The nanobody covers a helical surface of a bacterial four-helix bundle protein, made from a stretch near the N-terminus and another near the C-terminus. Leucines lie there among lysines and glutamates, so the surface offers both nonpolar patches and charges. All structures and all statements about binding here come from computation, not from experiment.

Target sequence: MLYKSHLEVPVFKLAHKLTLEIYRATEKFPRSEIYGIISQLRRAMASIPANIVEGFYRKSRKELIQFLIISRGSCGEVRYFLLLSKDLGYVNVDKYLELDSLVEEIHKQLNGWIRSLKAGA

Starting nanobody: QVQLVEYGGGSVQAGGYLRLSCVASGSNFSIYDIGWYRQAPGKERELVASISIFGDTKYADSVKGRFTISRDNAKNTVYLQMNSLKPEDTAVYYCAAGLLFDLGADYWGQGTQVTVSS

This is the structural model for those sequences.
């Protein structure tokens, strides 16, 4: 690992930025969704950078891979709740496509990192 | 990996205008926040304007109301429209890109000279 802090990790930076945008975007959702889609989407999105950080501070490559796989799974969950939010009319199509493409990019970077770690083992 | 090239620098009289462009190549441009910095001779480099991947803009107080930053992700280009130019705006202007700009820029262009004559 060439990075001294999780703050230097590229996929963490992107995931954190998207997490902030998800919090902002969900502020406009109906109050009735506070414990529904708002809570679920925010939790799923925040799980991505949080698990990157947890894996970053583990001592073994195997453990890091395990946390990155969890982060990758959360990308799928975010993609589902974004789609649901669009279909319910809480997020317009252009915003949905913008957010979904960023989740896909995070997913690709996580996949690349996981493959690199497995190849180096 | 992103490579950045600035265009549109030059010389103008005070009160004039210039439009800078920053063209990116390489990795997905749309995931980067973009900023314009400038450095006058003997001065430290300073942030002039920035635009996030979501379109949020920030400006230095010295340029507010005169400069406008915009981005066109389809063209991998960010623009800096510079109006009501003053001699104090004379500097080398640099385009910079970062995934989380509050933590600093990841990539820098080579810079383009802007000269404003009194």
């Amino acid at each position: 690992m060439l990075y001294k802090s999780h703050l230097e990790v590229p996929v963490f930076k992107l995931a954190h930025k998207l997490t902030l945008e998800i919090y902002r975007a969900t502020e406009k959702f109906p109050r009735s969704e506070i414990y529904g889609i708002i809570s679920q989407l925010r939790r799923a999105m925040a799980s991505i950078p949080a698990n990157i950080v947890e894996g970053f501070y583990r001592k073994s490559r195997k453990e890091l891979i395990q946390f990155l796989i969890i982060s990758r799974g959360s990308c799928g969950e975010v993609r589902y709740f974004l789609l649901l939010s669009k279909d319910l009319g809480y997020v317009n199509v252009d915003k949905y496509l913008e957010l979904d493409s960023l989740v896909e990019e995070i997913h690709k970077q996580l996949n690349g990192w996981i493959r690199s770690l497995k190849a180096g083992a | 990996q992103v490579q950045l090239v600035e265009y549109g620098g030059g010389s103008v009289q005070a009160g004039g205008y210039l439009r800078l462009s920053c063209v990116a190549s390489g990795s997905n441009f749309s995931i980067y926040d973009i900023g314009w910095y400038r450095q006058a001779p003997g001065k430290e480099r300073e942030l002039v304007a920035s635009i996030s991947i979501f379109g949020d803009t920030k400006y230095a107080d010295s340029v507010k109301g005169r400069f406008t930053i915009s981005r066109d992700n389809a063209k991998n280009t960010v623009y800096l429209q510079m109006n009501s130019l003053k001699p104090e705006d004379t500097a080398v202007y640099y385009c910079a890109a970062g995934l989380l700009f509050d933590l600093g820029a990841d990539y820098w262009g080579q810079g383009t000279q802007v000269t404003v004559s009194s």

Residues are numbered sequentially along each chain, without an antibody numbering scheme. Mutations are always in the binder, and each design is compared with the template, the best design up to that point. The starting nanobody is the first template.

L99V/D106N is predicted to bind worse. In the template's CDR3, L99 rests against target P10 and K13, while D106 forms a salt bridge with the same lysine. Valine shortens the reach and asparagine removes the charge, so either could loosen the hold on K13. The variant cannot be placed with confidence, which leaves this an inference from the template.

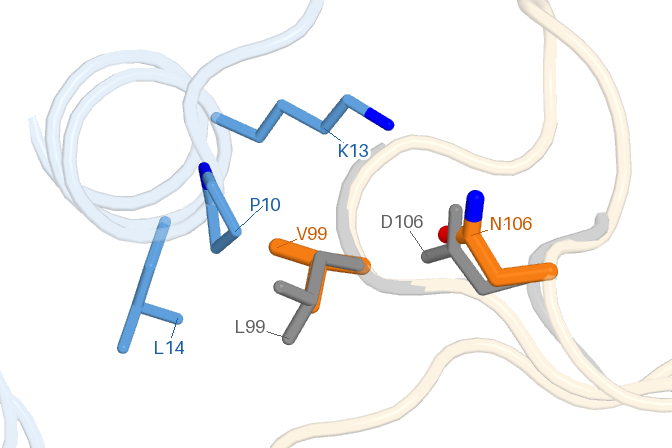
L99V/D106N overlaid on the template pose near target P10, K13 and L14, with old side chains gray, new ones orange and target residues blue. Dashes in these pictures mark polar contacts in a single prediction; some don't hold up in repeat predictions, and the text doesn't count them.

With I31V/D56M, the modelled interaction gets much weaker, and no reliable pose emerges. I31 in CDR1 lies against target E105. D56 in CDR2 pairs with target R24 but also sits near the like charge of target E21. Methionine would remove that repulsion along with the salt bridge, and valine trims the CDR1 contact, but their effects cannot be separated.

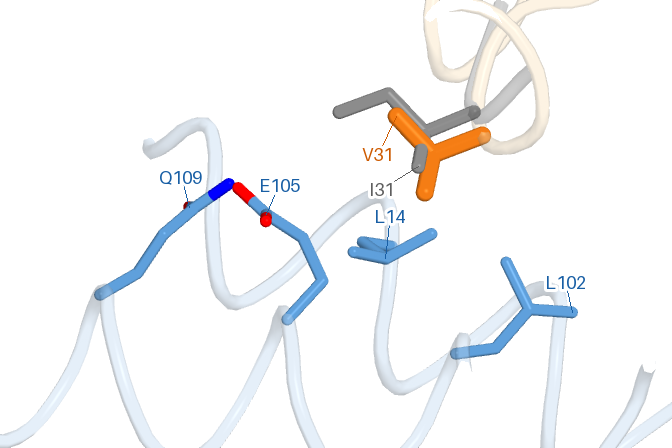
I31V with target L14, L102, E105 and Q109.

F54M is strongly disfavored by the calculation. The F54 ring in CDR2 spans both stretches of the site, touching target K17, E21, E98 and L102. Methionine is hydrophobic too, yet the pose becomes uncertain. A flexible chain probably cannot replace a broad, flat ring lying across the leucine and the aliphatic parts of the charged residues.

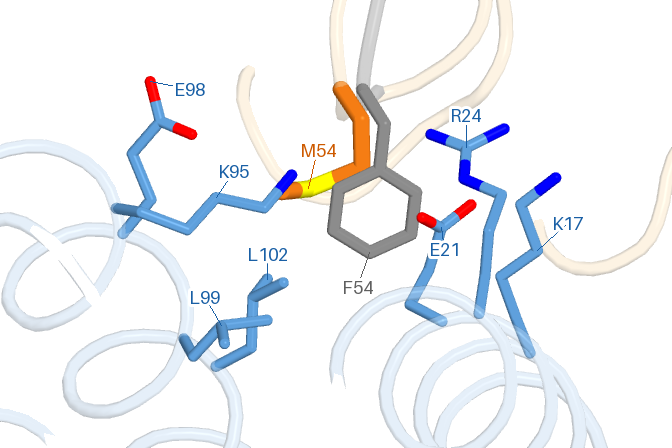
F54M among target K17, E21, R24, E98 and L102.

F54I is also far less likely to bind, by the model, and has no dependable placement. Isoleucine is shorter than phenylalanine and branches close to the backbone. Together with the methionine result, this suggests that position 54 needs the size and shape of the ring as well as its hydrophobicity.

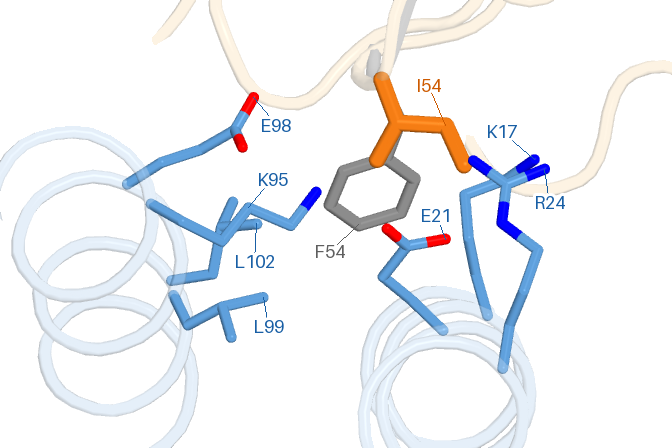
F54I overlaid on the template pose, with target K17, E21, E98 and L102.

The calculation strongly disfavors I31R/L99Q and settles on no clear pose. Both mutations put polar groups where aliphatic side chains meet the target, I31 at target E105 and L99 at target P10 and K13. Arginine could in principle pair with the glutamate, but nothing here shows such a bridge, and the loss could come from either position.

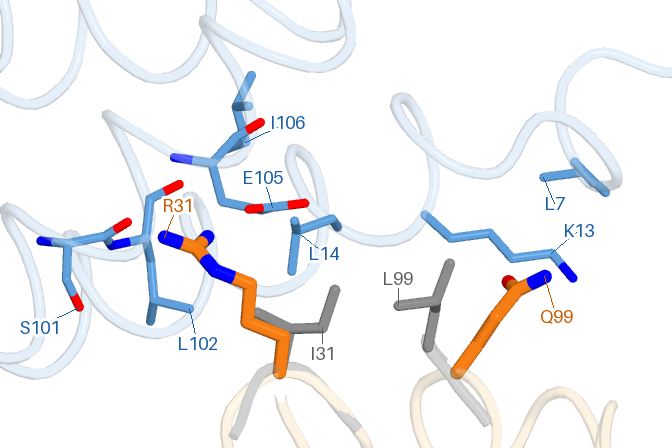
I31R/L99Q overlaid on the template pose, with target K13, L14, L102 and E105.

I31S is predicted to bind much worse, with its position on the target unresolved. Serine removes most of the carbon surface that I31 presents to target E105, close to target L14 and L102. This single mutation shows that position 31 matters by itself. A need for isoleucine's nonpolar bulk and shape would also fit the valine and arginine designs.

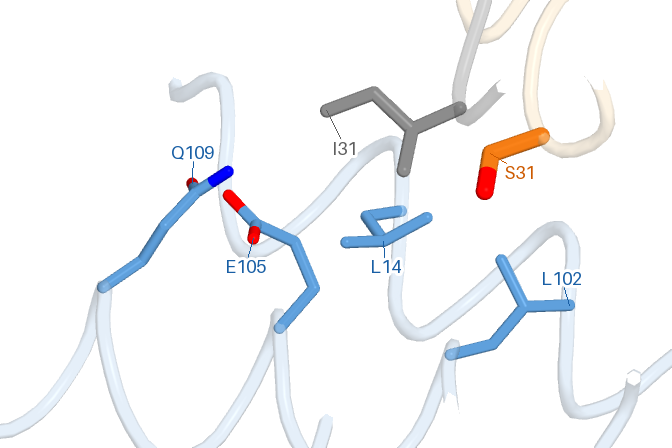
I31S beside target L14, L102, E105 and Q109.

D33W/I53E/L100E makes the modelled interaction far weaker. All three original residues touch target K17: D33 in CDR1 through a salt bridge, I53 in CDR2 while also contacting target L102, and L100 in CDR3 while also contacting target K13. The new glutamates might seem to suit the lysines, but no trustworthy pose results. The likely costs are the lost bridge, crowding by tryptophan and charges placed where nonpolar contact is needed.

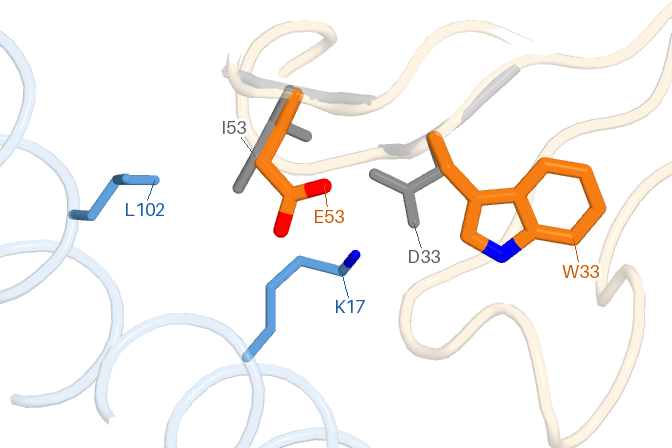
I53E and D33W overlaid on the template pose, with target K17 and L102.

L100A is less likely to bind, by the model, and its pose is uncertain. Leucine lies along target K13 and K17, whose long carbon chains offer a nonpolar surface beneath their charged tips. Alanine is probably too short to cover that surface.

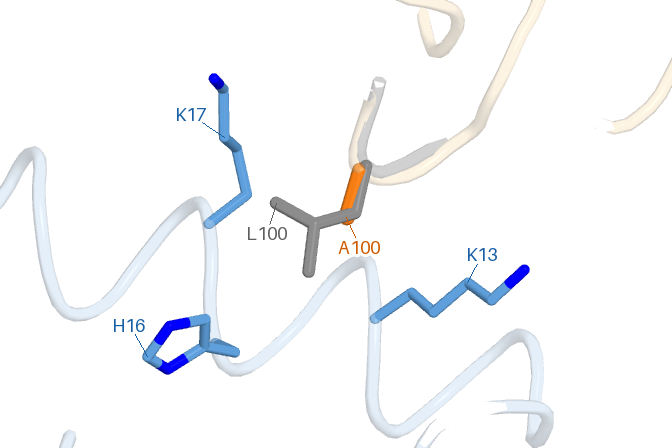
L100A with target K13, H16 and K17.

For I53R/D56E/L100Q, predicted binding is much worse, again without a convincing placement. Arginine would bring a positive charge to the spot where I53 meets target K17 and L102. Glutamate keeps the charge of D56 but lengthens its reach near target R24 and E21, and glutamine makes the L100 contact polar. Any of these could contribute.

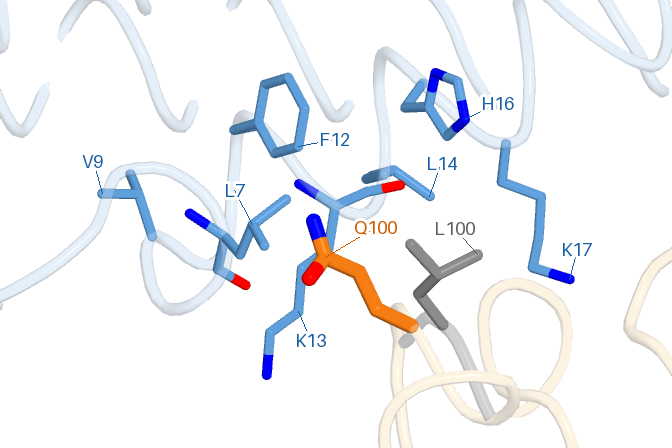
L100Q overlaid on the template pose, with target K13, L14, H16 and K17.

S30R/T57I is predicted to bind better and becomes the template. S30 in CDR1 has no persistent contact, whereas the longer R30 reaches target S101 and forms a hydrogen bond. The backbone of binder I31 also gains a hydrogen bond to target K17. Position 57 in CDR2 makes no lasting contact with either side chain. The arginine is the more obvious explanation, although an indirect effect of I57 is possible.

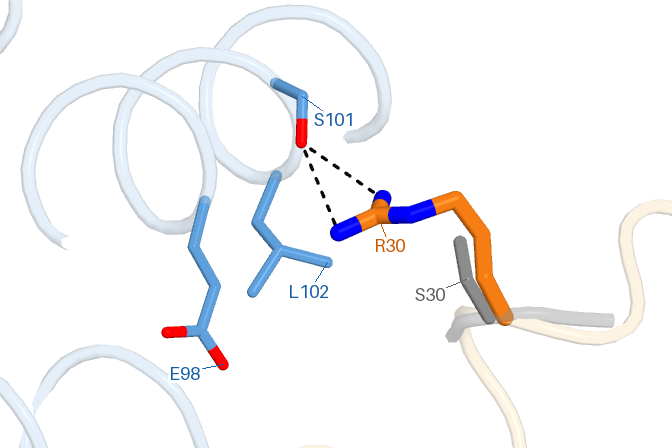
S30R with target E98, S101 and L102.

F101G is heavily disfavored by the calculation and leaves the pose in doubt. Binder F101 has no stable contact with the target, so the contacts do not explain the result. Its side chain may support CDR3, and a flexible glycine could unsettle the neighboring binder residues L99 and L100.

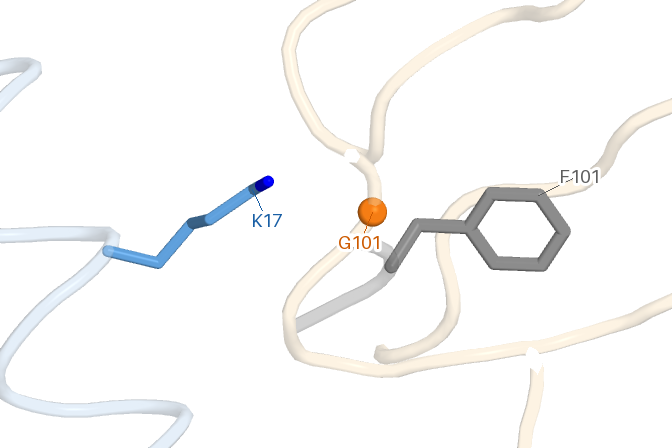
F101G with target K17.

F54V/L99P is far less likely to bind, by the model, which finds no secure pose. Valine removes the ring that covers target K17, E21, E98 and L102. In this template, binder L99 contacts target P10 and K13 and also hydrogen-bonds to target K17 through its backbone, an arrangement that the rigid ring of proline could distort. The earlier substitutions at position 54 suggest that valine alone might account for the loss.

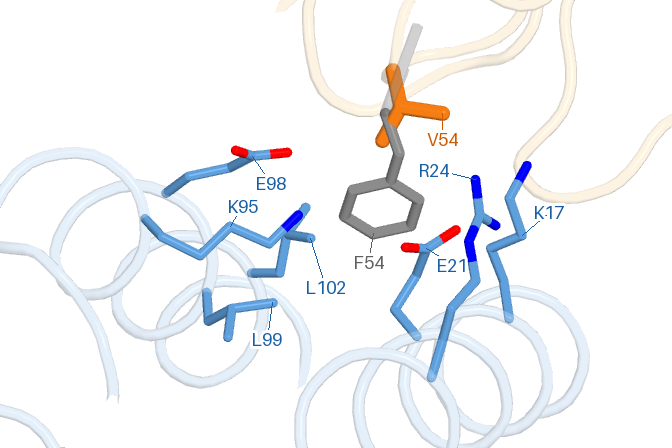
F54V among target K17, E21, R24, E98 and L102.

Under R30V/L103M the modelled interaction weakens sharply, and the placement is unreliable. Valine cannot make the side-chain hydrogen bond of R30 to target S101, and methionine changes the shape with which L103 in CDR3 meets target L7. The starting nanobody adopts a pose without R30, so the missing hydrogen bond may not be the whole explanation.

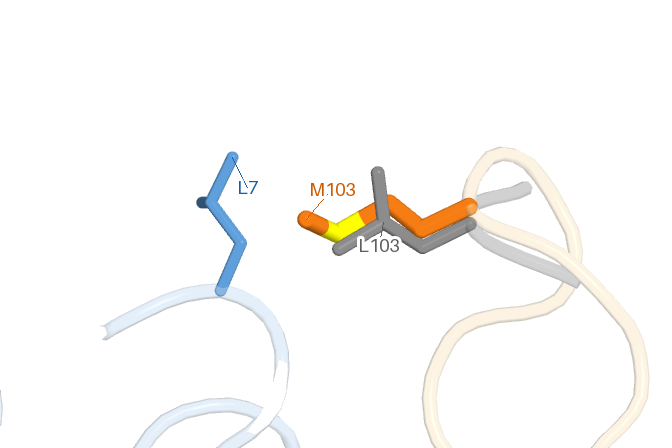
L103M next to target L7.

The calculation favors G98S, which is carried into the template. This CDR3 position only grazes target K17, before and after the mutation, and binder L100 actually loses its contact with that lysine. The contacts therefore give no reason for the gain. Serine may restrict a backbone that glycine leaves flexible.

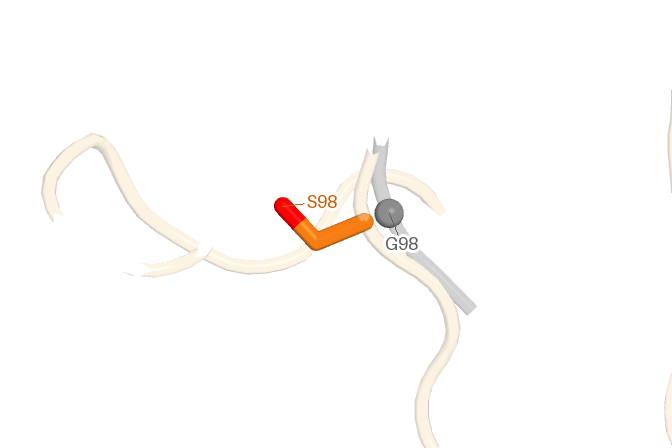
G98S, with no target residue near enough to be drawn.

R30S/I57T, which restores both starting residues while keeping S98, is predicted to bind worse. In the template, R30 hydrogen-bonds to target S101 and forms a salt bridge with target E105, and serine keeps neither interaction. The hydrogen bond from binder N28 to target E105 also disappears, as does the contact of F54 with target K17. Position 57 still has no regular contact. This supports the value of the R30/I57 pair without separating its members.

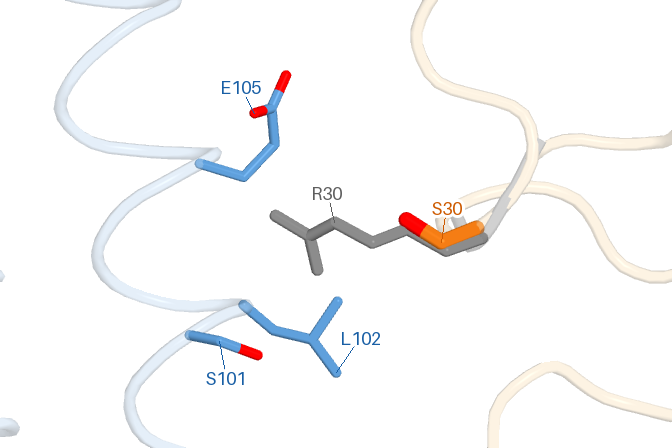
R30S with target S101, L102 and E105.

F54I, now made in the template carrying R30, I57 and S98, gives a much weaker modelled interaction and no credible pose. The gains elsewhere do not appear to compensate for removing the ring from target K17, E21, E98 and L102.

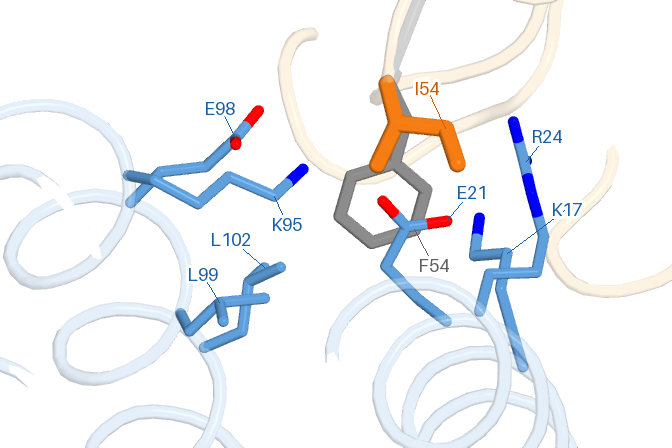
F54I overlaid on the template pose, with target K17, E21, R24, E98 and L102.

Y32F/F101L/A105P is more likely to bind, by the model, and becomes the template. Position 32 in CDR1 just brushes target K17 with either ring, and binder positions 101 and 105 in CDR3 make no sustained contact. Binder L100 regains its contact with target K17, while F54 loses its own. The gain may reflect loop shape, with proline stiffening CDR3, but no single mutation can be credited. Leucine is tolerated at position 101 in this combination, consistent with a need for nonpolar bulk that glycine lacks.

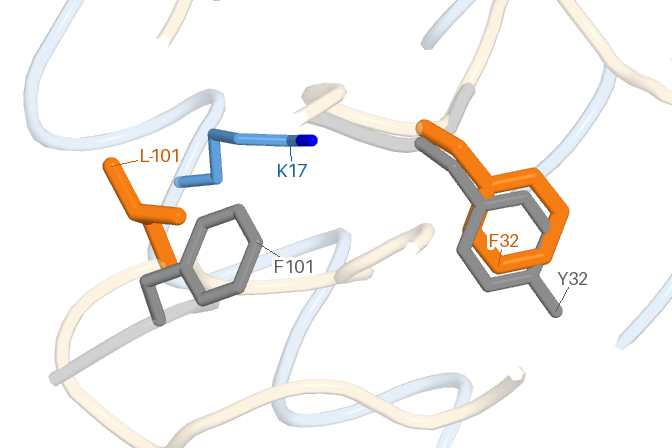
Y32F and F101L with target K17.

I53F is predicted to bind far worse. I53 touches target K17 and L102, whereas F53 keeps K17 but exchanges L102 for target E21. Its neighbor F54 leaves target E98 and L102 and meets target R24 instead. Binder I31 gains contact with target K17, binder L99 gains contact with target L14, and D56 is no longer close to the like charge of target E21, but these changes do not make up the difference. The larger ring appears to shift CDR2 off the C-terminal part of the site.

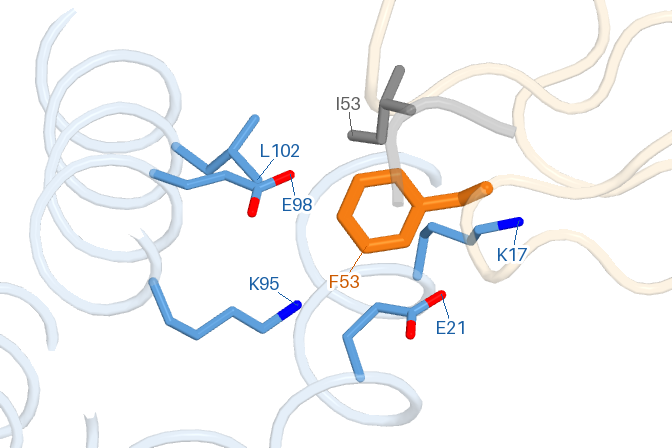
I53F among target K17, E21, E98 and L102.

The best design overall is S30R/Y32F/T57I/G98S/F101L/A105P. It is predicted to bind far better than the starting nanobody, and its interface is modelled with confidence.

Final sequence: QVQLVEYGGGSVQAGGYLRLSCVASGSNFRIFDIGWYRQAPGKERELVASISIFGDIKYADSVKGRFTISRDNAKNTVYLQMNSLKPEDTAVYYCAASLLLDLGPDYWGQGTQVTVSS

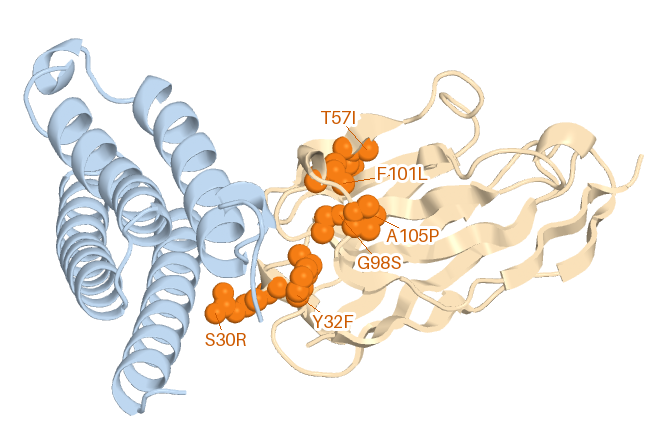
The final complex, with the target pale blue, the binder pale orange and the side chains that differ from the start shown as orange spheres.

On this target, the predictions favor shape-matched nonpolar side chains arranged around target K13, K17 and L102. In CDR2, they call for phenylalanine at 54, lying on target E21, E98 and L102, and isoleucine at 53, against target K17 and L102. In CDR1, they favor isoleucine at 31, which contacts target L14 in the final model. In CDR3, leucines at 99, 100 and 103 together cover target L7, P10, K13, H16 and K17, although only L100 is tested alone.

The favored design also pairs binder D33 with target K17, D56 with target R24 and D106 with target K13, though none of these aspartates is mutated in isolation. Binder N28 hydrogen-bonds to target E105. Arginine at 30 is favored together with I57, but its contacts with the target do not persist in the final model.

The calculation disfavors shrinking the nonpolar contact residues or making them polar, replacing the ring at 54 with an aliphatic chain, adding a ring at 53, and placing glycine at 101. The predicted gains all come from positions that begin with little or no target contact, while the main contact residues stay unchanged.